The target is a bacterial protein containing a GIY-YIG domain. The site in question is mostly helical, with some strand and loop, and mixes basic side chains with exposed hydrophobic ones.

Target sequence: MRINARKAAVAAYKERKVATGIYALHCGPAGQSWVGFAPDLSTIQNRLWFMLRAGGHRHAGLQRAWTAHGADSFRFEALEAVEEDVANVRDRVLKERRAHWSAKLGAEEI

The binder is a 120-residue nanobody that starts as: EVQLVESGGRLVRTGGSLRLSCAASGLTFDDDLSSWFRQAPGKEREVVADIEWGFGETWHADFVKGRFTISRDNAKNTVYLQMNSLKPEDTAVYYCARLVYEDGQWTGHWGQGTQVTVSS

Backbone model:
């Protein structure tokens, strides 16, 4: 049963409705925030934490803050879901909304 | 347990090409992010390239842009790093890192590394 249950769980996961959208990371001790977008808001924190722990995040400023302050100093926040089915429109909207939130929060874009 | 096995690293001349592979052994169901890192003697580990699910975007570090290309073959559960125009500065152990979905959660895994040596 465990193999069948695992296969069913993975199939349901792959077919789930994902929430595409905008997120923020906040580092209180540094007084800094970063705003990005992701195709799946439910998984992006795991990706960020994995890469930041590995020392390999693309954004050097974020990586430096993580290295200096550690994971316990960071808070993840999902800011906005973007409901758009057409890929090129969705990509444009995501960039616009990331810029909006970045400006609103005084955050860097990632 | 999932284990990652890198292969393809070897000695090659400056200007040469190599293709590294990172195959998953064990039960895997999907990836969210796959990355190549490298570590040269006496240097810190650095990210070389990554490829994500979802939008299908790739990213390459500036020091390898135009020379290296990350890709994956989902049917073979394998991630590749095509390395062209190799330089002595590319000499390092190359590590595959993958974030995979298993047992209802996402788990990060690392391979043990494959040595790439570029001679002048």
């Amino acid at each position: 049963m465990r193999i069948n249950a695992r296969k069913a769980a993975v199939a349901a996961y792959k077919e789930r409705k994902v929430a595409t959208g905008i997120y923020a990371l906040h580092c209180g001790p540094a007084g800094q925030s970063w705003v990005g977008f992701a195709p799946d808001l439910s998984t992006i924190q795991n990706r960020l934490w994995f890469m930041l722990r590995a020392g390999g995040h693309r954004h050097a400023g974020l990586q430096r803050a993580w290295t200096a302050h550690g994971a316990d100093s960071f808070r993840f926040e999902a800011l906005e879901a973007v409901e758009e089915d057409v890929a090129n429109v969705r990509d444009r909207v995501l960039k616009e909304r990331r810029a909006h939130w970045s400006a609103k929060l005084g955050a860097e874009e990632i | 347990e999932v284990q990652l096995v890198e292969s393809g690293g070897r000695l090659v001349r400056t200007g040469g090409s190599l293709r590294l592979s990172c195959a998953a052994s064990g039960l895997t169901f999907d990836d969210d992010l796959s990355s190549w890192f490298r570590q040269a003697p006496g240097k810190e580990r650095e990210v070389v390239a990554d490829i994500e699910w979802g939008f299908g975007e790739t990213w390459h570090a500036d020091f390898v842009k135009g020379r290296f290309t990350i890709s994956r073959d989902n049917a073979k559960n394998t991630v590749y790093l095509q390395m062209n125009s190799l330089k002595p500065e590319d000499t390092a152990v190359y590590y595959c890192a993958r974030l995979v979905y298993e047992d209802g959660q996402w788990t990060g895994h690392w391979g043990q590394g494959t040595q790439v040596t570029v001679s002048s």

All structures and binding effects here are model predictions, and experiments might show otherwise. Numbering is sequential along each chain, with no antibody scheme. Every design mutates the template, meaning the best binder so far.

In the starting complex, binder Asp32, Asp50 and Glu52 form salt bridges around target Arg47 and Arg58. Hydrophobic residues from the CDRs and framework cover target Phe50, Met51 and Ala54, while CDR3 also reaches target Tyr13.

For binding to the target, F55M is predicted to be detrimental. In CDR2, Phe55 rests against target Phe37, Ala38, Pro39 and Leu94; with methionine, the binder cannot be placed reliably. A flexible chain probably covers this hydrophobic patch less well than a flat ring. The starting binder remains the template.

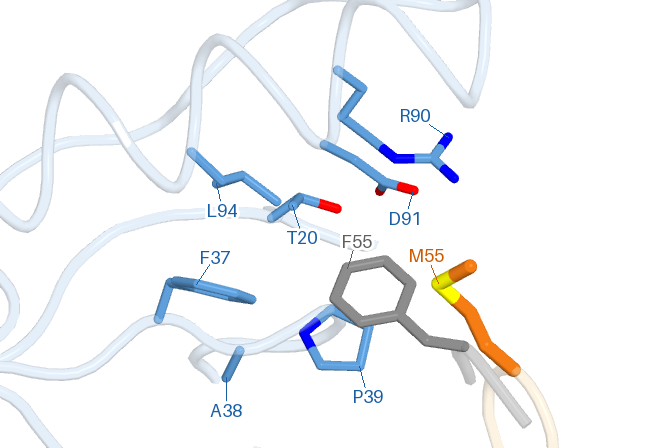
F55M laid onto the earlier pose near target Phe37, Ala38, Pro39 and Leu94, with the old side chain gray, the new one orange and target residues blue. Each close-up shows one of several predicted models, with close polar atoms joined by dashes; the text follows the consensus of the predictions, so the two can differ.

Under D32E/W59L/D103L, the predicted affinity hardly moves. In CDR1, the longer Glu32 trades the salt bridge with target Arg47 for one with Arg16 and hydrogen bonds to Tyr13 and Thr43, but comes near the like charge of target Asp40. Leu59 in CDR2 lies against target Arg58 as the tryptophan does, and Leu103 in CDR3 makes fuller contact with target Arg6. Gains and losses may cancel, and the template is unchanged.

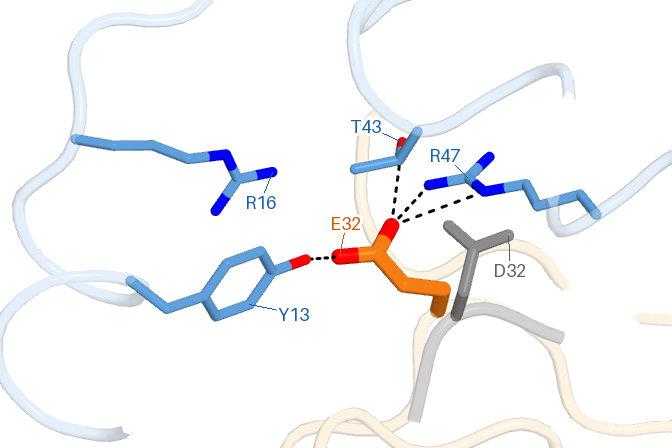
D32E with target Tyr13, Arg16, Thr43 and Arg47.

With W53G/E57D/T58L in place, modelled binding rises. Binder Trp53 only grazes target Pro39 and Arg47, and none of the new CDR2 residues holds a lasting contact, so the contacts do not explain the gain. The loop may settle more easily, but no single mutation can be credited. All three enter the template.

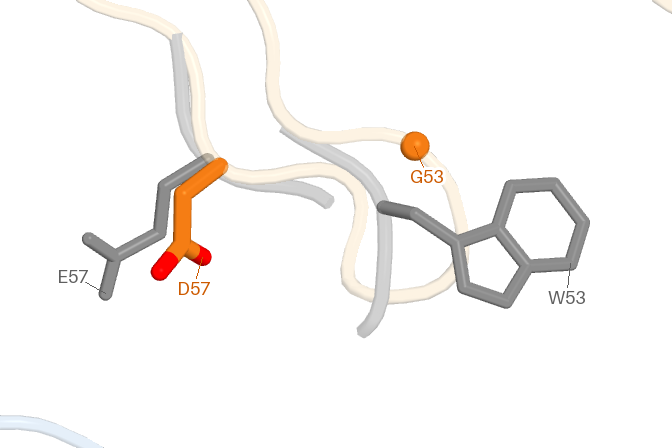
W53G and E57D, with the old binder laid onto the new pose and no target residue near enough to draw.

W106L appears beneficial to predicted binding. In CDR3, leucine meets the same target residues as tryptophan: Tyr13, Thr43 and Asn46. Binder Asp32 and Gly53 gain backbone hydrogen bonds with target Arg47, while binder Glu102 loses a salt bridge to target Arg6. The smaller side chain plausibly lets the loops seat better around Arg47. Leu106 is carried forward.

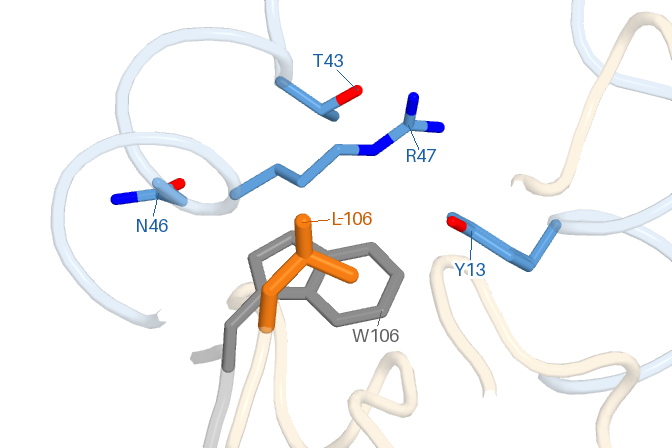
W106L with target Tyr13, Thr43, Asn46 and Arg47.

As computed, E52Q/L106V/G108I is a large loss for binding, and no dependable complex emerges. The design removes the CDR2 charge that pairs with target Arg47 and Arg58, shortens the side chain facing target Tyr13 and Thr43, and adds bulk where Gly108 of CDR3 skims target Phe50. Any of these could contribute, and none is kept.

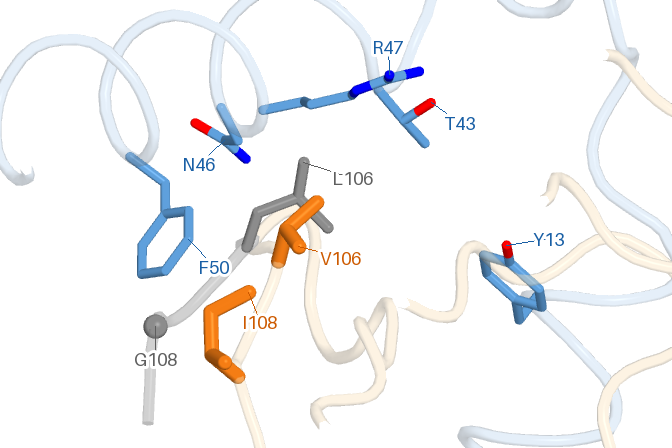
L106V and G108I with target Tyr13, Thr43, Asn46 and Phe50.

For modelled binding, F29I is beneficial. Both side chains at this CDR1 position rest on target Val10, and the new interaction lies elsewhere, in a salt bridge from binder Asp57 to target Arg58. The local contacts offer no clear cause, so the effect may be indirect. Ile29 joins the template.

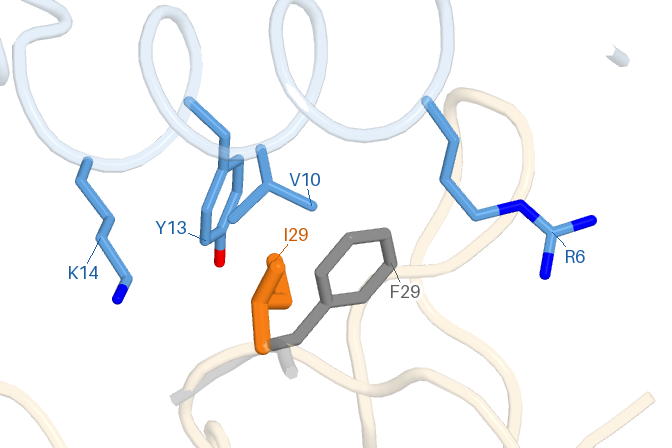
F29I with target Arg6, Val10, Tyr13 and Lys14.

Under I29Y/E52Y/G108K, the expected affinity moves sharply downward. The binder has no reliable placement, leaving only the old contacts to interpret. Tyr52 puts a bulky neutral ring where an acid bridges target Arg47 and Arg58, Lys108 brings positive charge near target Phe50 on an already basic surface, and Tyr29 alters the contact with target Val10. Their effects cannot be separated here, and the template stands.

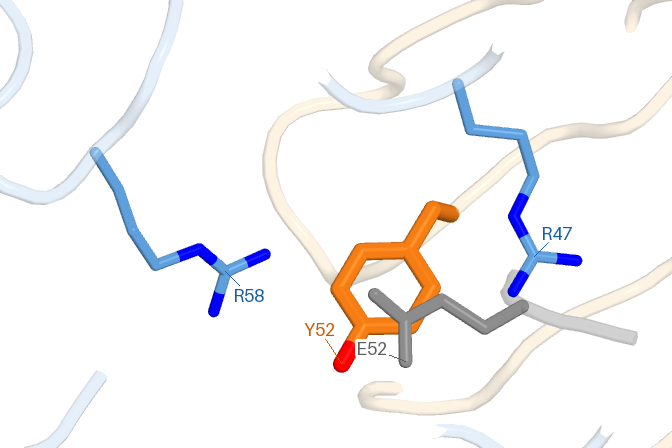
E52Y with target Arg47 and Arg58.

With S35N/L58M/L106Y in place, predicted binding falls steeply. Asn35 in CDR1 presses on target Met51, which serine only brushes, and Tyr106 reaches target Tyr13 and Asn46 as well as Thr43. Met58 gives up a marginal contact with target Arg58. Elsewhere, binder Leu33 leaves target Phe50, binder Phe55 leaves target Ala38, and the hydrogen bond from Gly53 to target Arg47 disappears. Added bulk may lever neighbouring parts of the interface apart. The design is set aside.

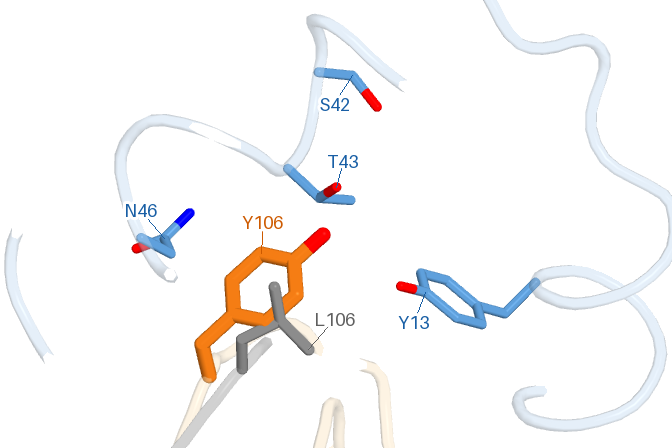
L106Y with target Tyr13, Ser42, Thr43 and Asn46.

W59G/Y101W/G108W appears highly detrimental to computed binding and gives no trustworthy pose. It strips away the ring lying on target Arg58, enlarges the CDR3 ring on target Tyr13, and puts tryptophan in place of the glycine beside target Phe50. Lost packing and crowding are both plausible causes. The template does not change.

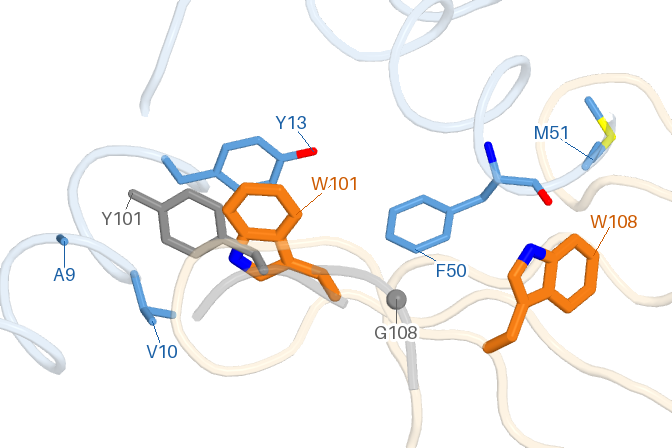
Y101W and G108W with target Val10, Tyr13, Phe50 and Met51.

In the prediction, L27E/W59E/Y101E is a large loss for binding. Glu59 gains a salt bridge to target Arg58, but binder Asp57 loses its own, and Gly53 loses its hydrogen bond to target Arg47. Glu27 in CDR1 only skims target Arg6 and Lys7, where leucine lies against Arg6, while Glu101 still meets target Tyr13. Extra negative charge apparently cannot replace this much hydrophobic surface, even on a basic site. These mutations are dropped.

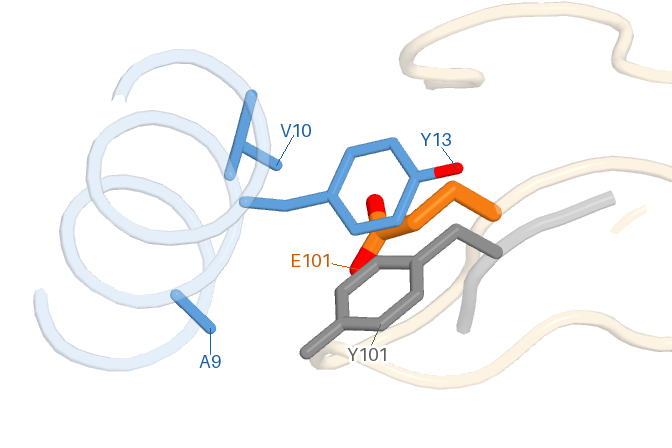
Y101E with target Ala9, Val10 and Tyr13.

For binding to the target, I29L is predicted to be neutral. Leucine gives up isoleucine's contact with target Val10 and just brushes target Lys14. This suggests that packing on Val10 is not essential. The template keeps Ile29.

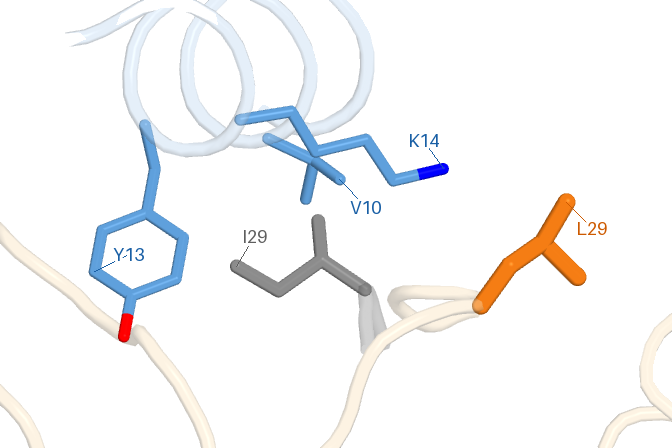
I29L with target Val10, Tyr13 and Lys14.

Under F55W, the modelled affinity stays about where it is. Tryptophan covers target Phe37, Ala38, Pro39 and Leu94 as phenylalanine does, and touches Thr20 in place of Arg90. The salt bridge from binder Asp57 to target Arg58 is lost. Taken with F55M, this suggests that the patch prefers an aromatic ring but tolerates a larger one. Phe55 stays.

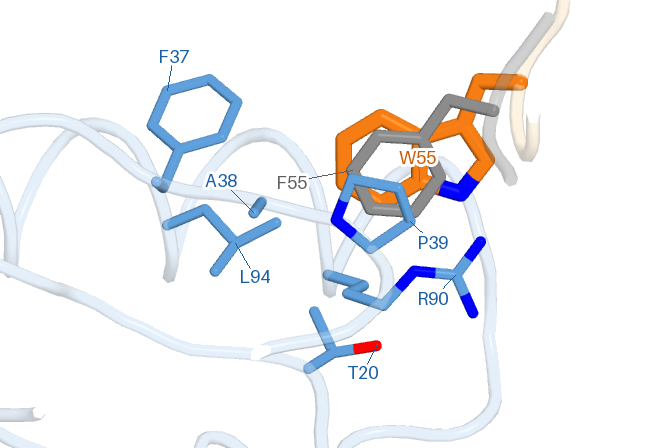
F55W with target Thr20, Phe37, Ala38, Pro39, Arg90 and Leu94.

With E52N in place, computed binding falls. Asparagine still touches target Arg47 but no longer reaches target Arg58, and the salt bridges to both are gone, as is the hydrogen bond from binder Gly53 to Arg47. The cause could be lost charge, shorter reach or both. The template retains Glu52.

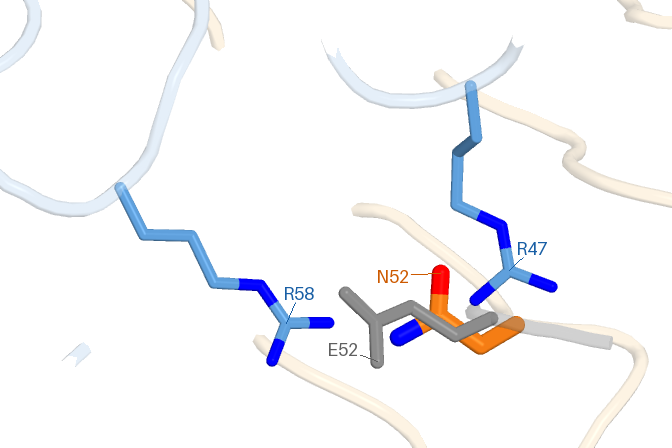
E52N with target Arg47 and Arg58.

D32T appears detrimental to predicted binding. Asp32 holds target Arg47 through a salt bridge and a backbone hydrogen bond, whereas threonine makes no persistent contact. Binder Gly53 again loses its bond to that arginine, which suggests that these interactions support one another. Asp32 is retained.

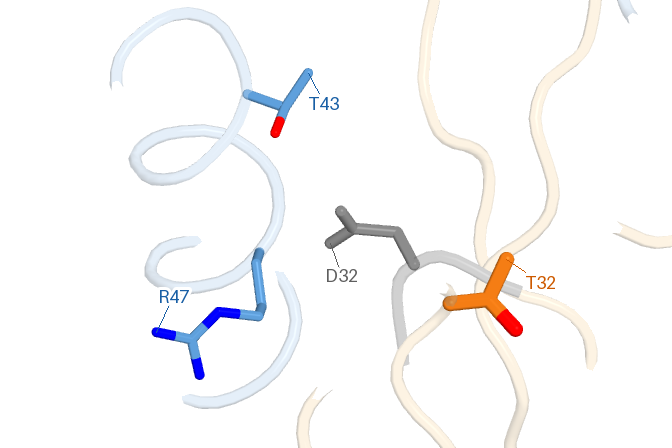
D32T with target Thr43 and Arg47.

As modelled, S35F is a large loss for binding. The ring reaches target Phe50, Met51 and Gly56, well beyond serine's light touch on Met51. However, binder Leu33 loses target Phe50, binder Phe37 loses target Met51, and binder Asp32 loses its backbone bond with target Arg47. The ring probably wedges into a surface its neighbours already cover, an explanation that would also fit the design containing S35N. Ser35 stays.

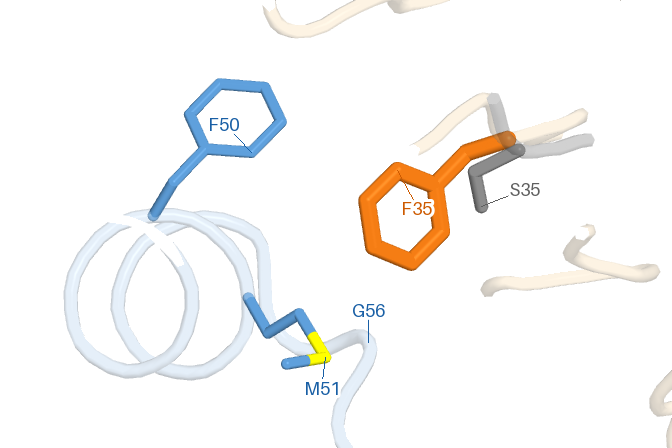
S35F with target Phe50, Met51 and Gly56.

For computed binding, I29Y on its own is neutral. Tyrosine leaves target Val10 and only grazes target Arg6, and binder Asp57 loses its salt bridge to target Arg58. Since this ring is tolerated, the gain from F29I is not simply a preference for aliphatic residues. The loss with I29Y/E52Y/G108K more likely comes from the other mutations or their combination. The template is unchanged.

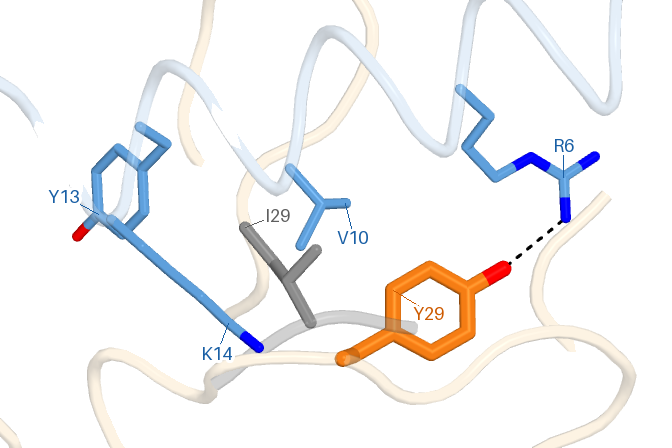
I29Y with target Arg6, Val10, Tyr13 and Lys14.

Under L27Y, the predicted affinity moves far downward. Leu27 lies against target Arg6, and the tyrosine variant yields no convincing complex. The larger ring may fit poorly or disturb the shape of CDR1, though there are no new contacts to confirm either idea. Leu27 is kept.

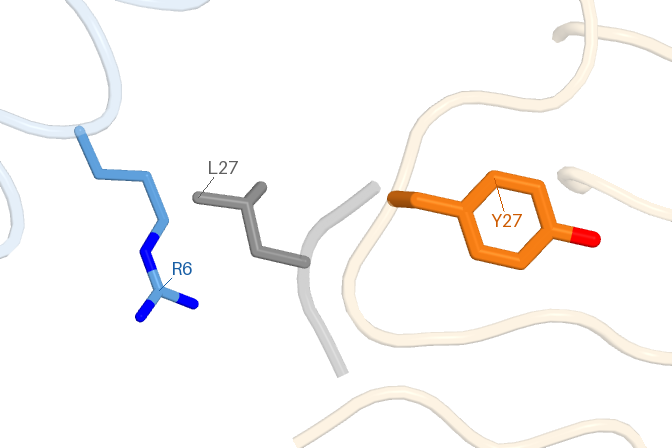
L27Y laid onto the earlier pose beside target Arg6.

With E52Q alone in place, expected binding stays level. Glutamine forfeits the salt bridges but still lies against target Arg47 and Arg58, and it hydrogen bonds to Arg47. Since the shorter asparagine fares worse, reach and polarity seem to matter more than charge here. The loss with E52Q/L106V/G108I now points toward its CDR3 mutations or the combination. Glu52 remains in the template.

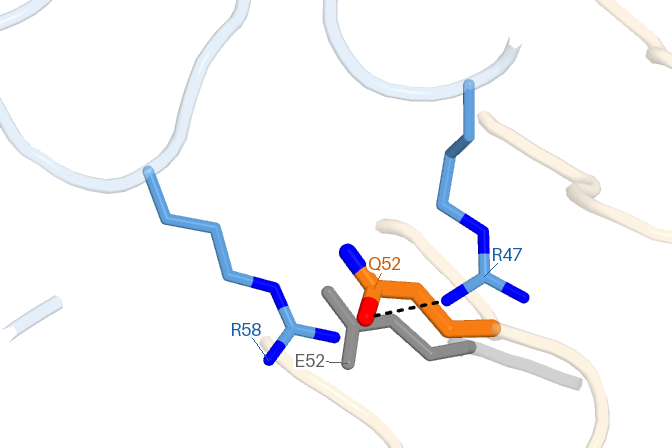
E52Q with target Arg47 and Arg58.

L99I appears beneficial to modelled binding. Both isomers at this CDR3 position sit against target Arg47 and Phe50, so the contacts do not account for the difference. Branching closer to the backbone may give a snugger fit or a steadier loop. Ile99 is carried forward.

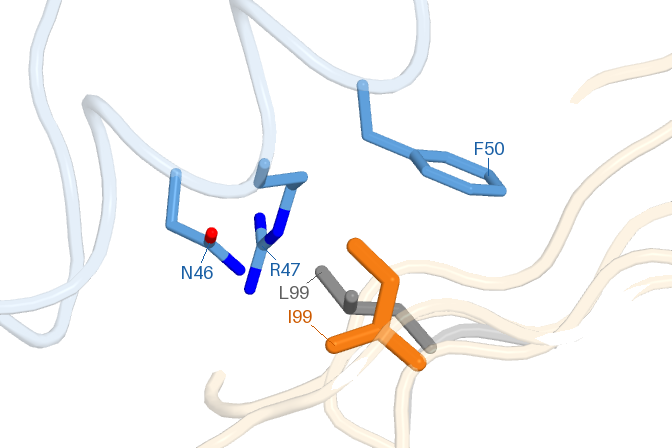
L99I with target Asn46, Arg47 and Phe50.

The best design overall is this last one, carrying F29I/W53G/E57D/T58L/L99I/W106L. It is predicted to bind far better than the starting nanobody, and its interface is modelled with confidence.

Its sequence is: EVQLVESGGRLVRTGGSLRLSCAASGLTIDDDLSSWFRQAPGKEREVVADIEGGFGDLWHADFVKGRFTISRDNAKNTVYLQMNSLKPEDTAVYYCARIVYEDGQLTGHWGQGTQVTVSS

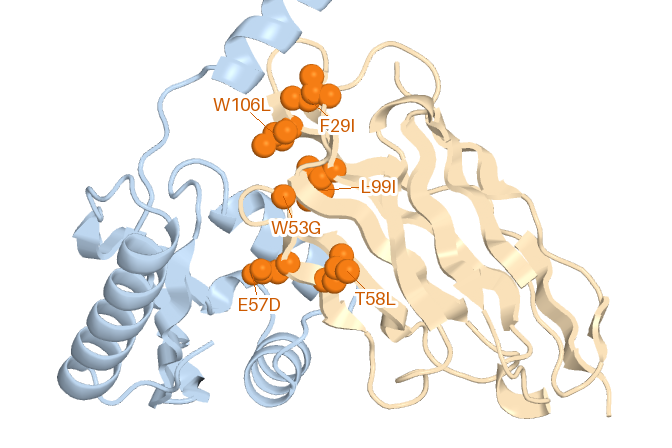
The whole final complex, with the target pale blue, the binder pale orange and side chains that differ from the start as orange spheres.

The predictions favor a binder that surrounds target Arg47 and Arg58 with well-placed polar groups. On the binder, that means an acid at 32, the reach of glutamate or glutamine at 52, and the backbone of Gly53. Binder Asp50 and Trp59 also engage Arg58, though neither is tested alone.

Around this polar centre, they favor closely fitted hydrophobic contacts: an aromatic ring at 55 against target Phe37, Pro39 and Leu94, isoleucine at 99 against target Phe50, leucine over tryptophan at 106 beside target Tyr13 and Thr43, and leucine at 27 against target Arg6. Binder Leu33, Phe37, Ala97 and Trp110, never varied, cover the patch formed by target Phe50, Met51 and Ala54. Binder position 29 is more forgiving, accepting isoleucine, leucine or tyrosine about equally.

The predictions argue against bulk at binder position 35, tyrosine at 27, threonine at 32, asparagine at 52 and methionine at 55. Replacing Gly108 and exchanging several hydrophobic contacts for acids also look unfavorable, although that evidence comes only from combined mutations. On this surface, a larger side chain that adds contacts of its own can still lower predicted binding when its neighbours lose theirs.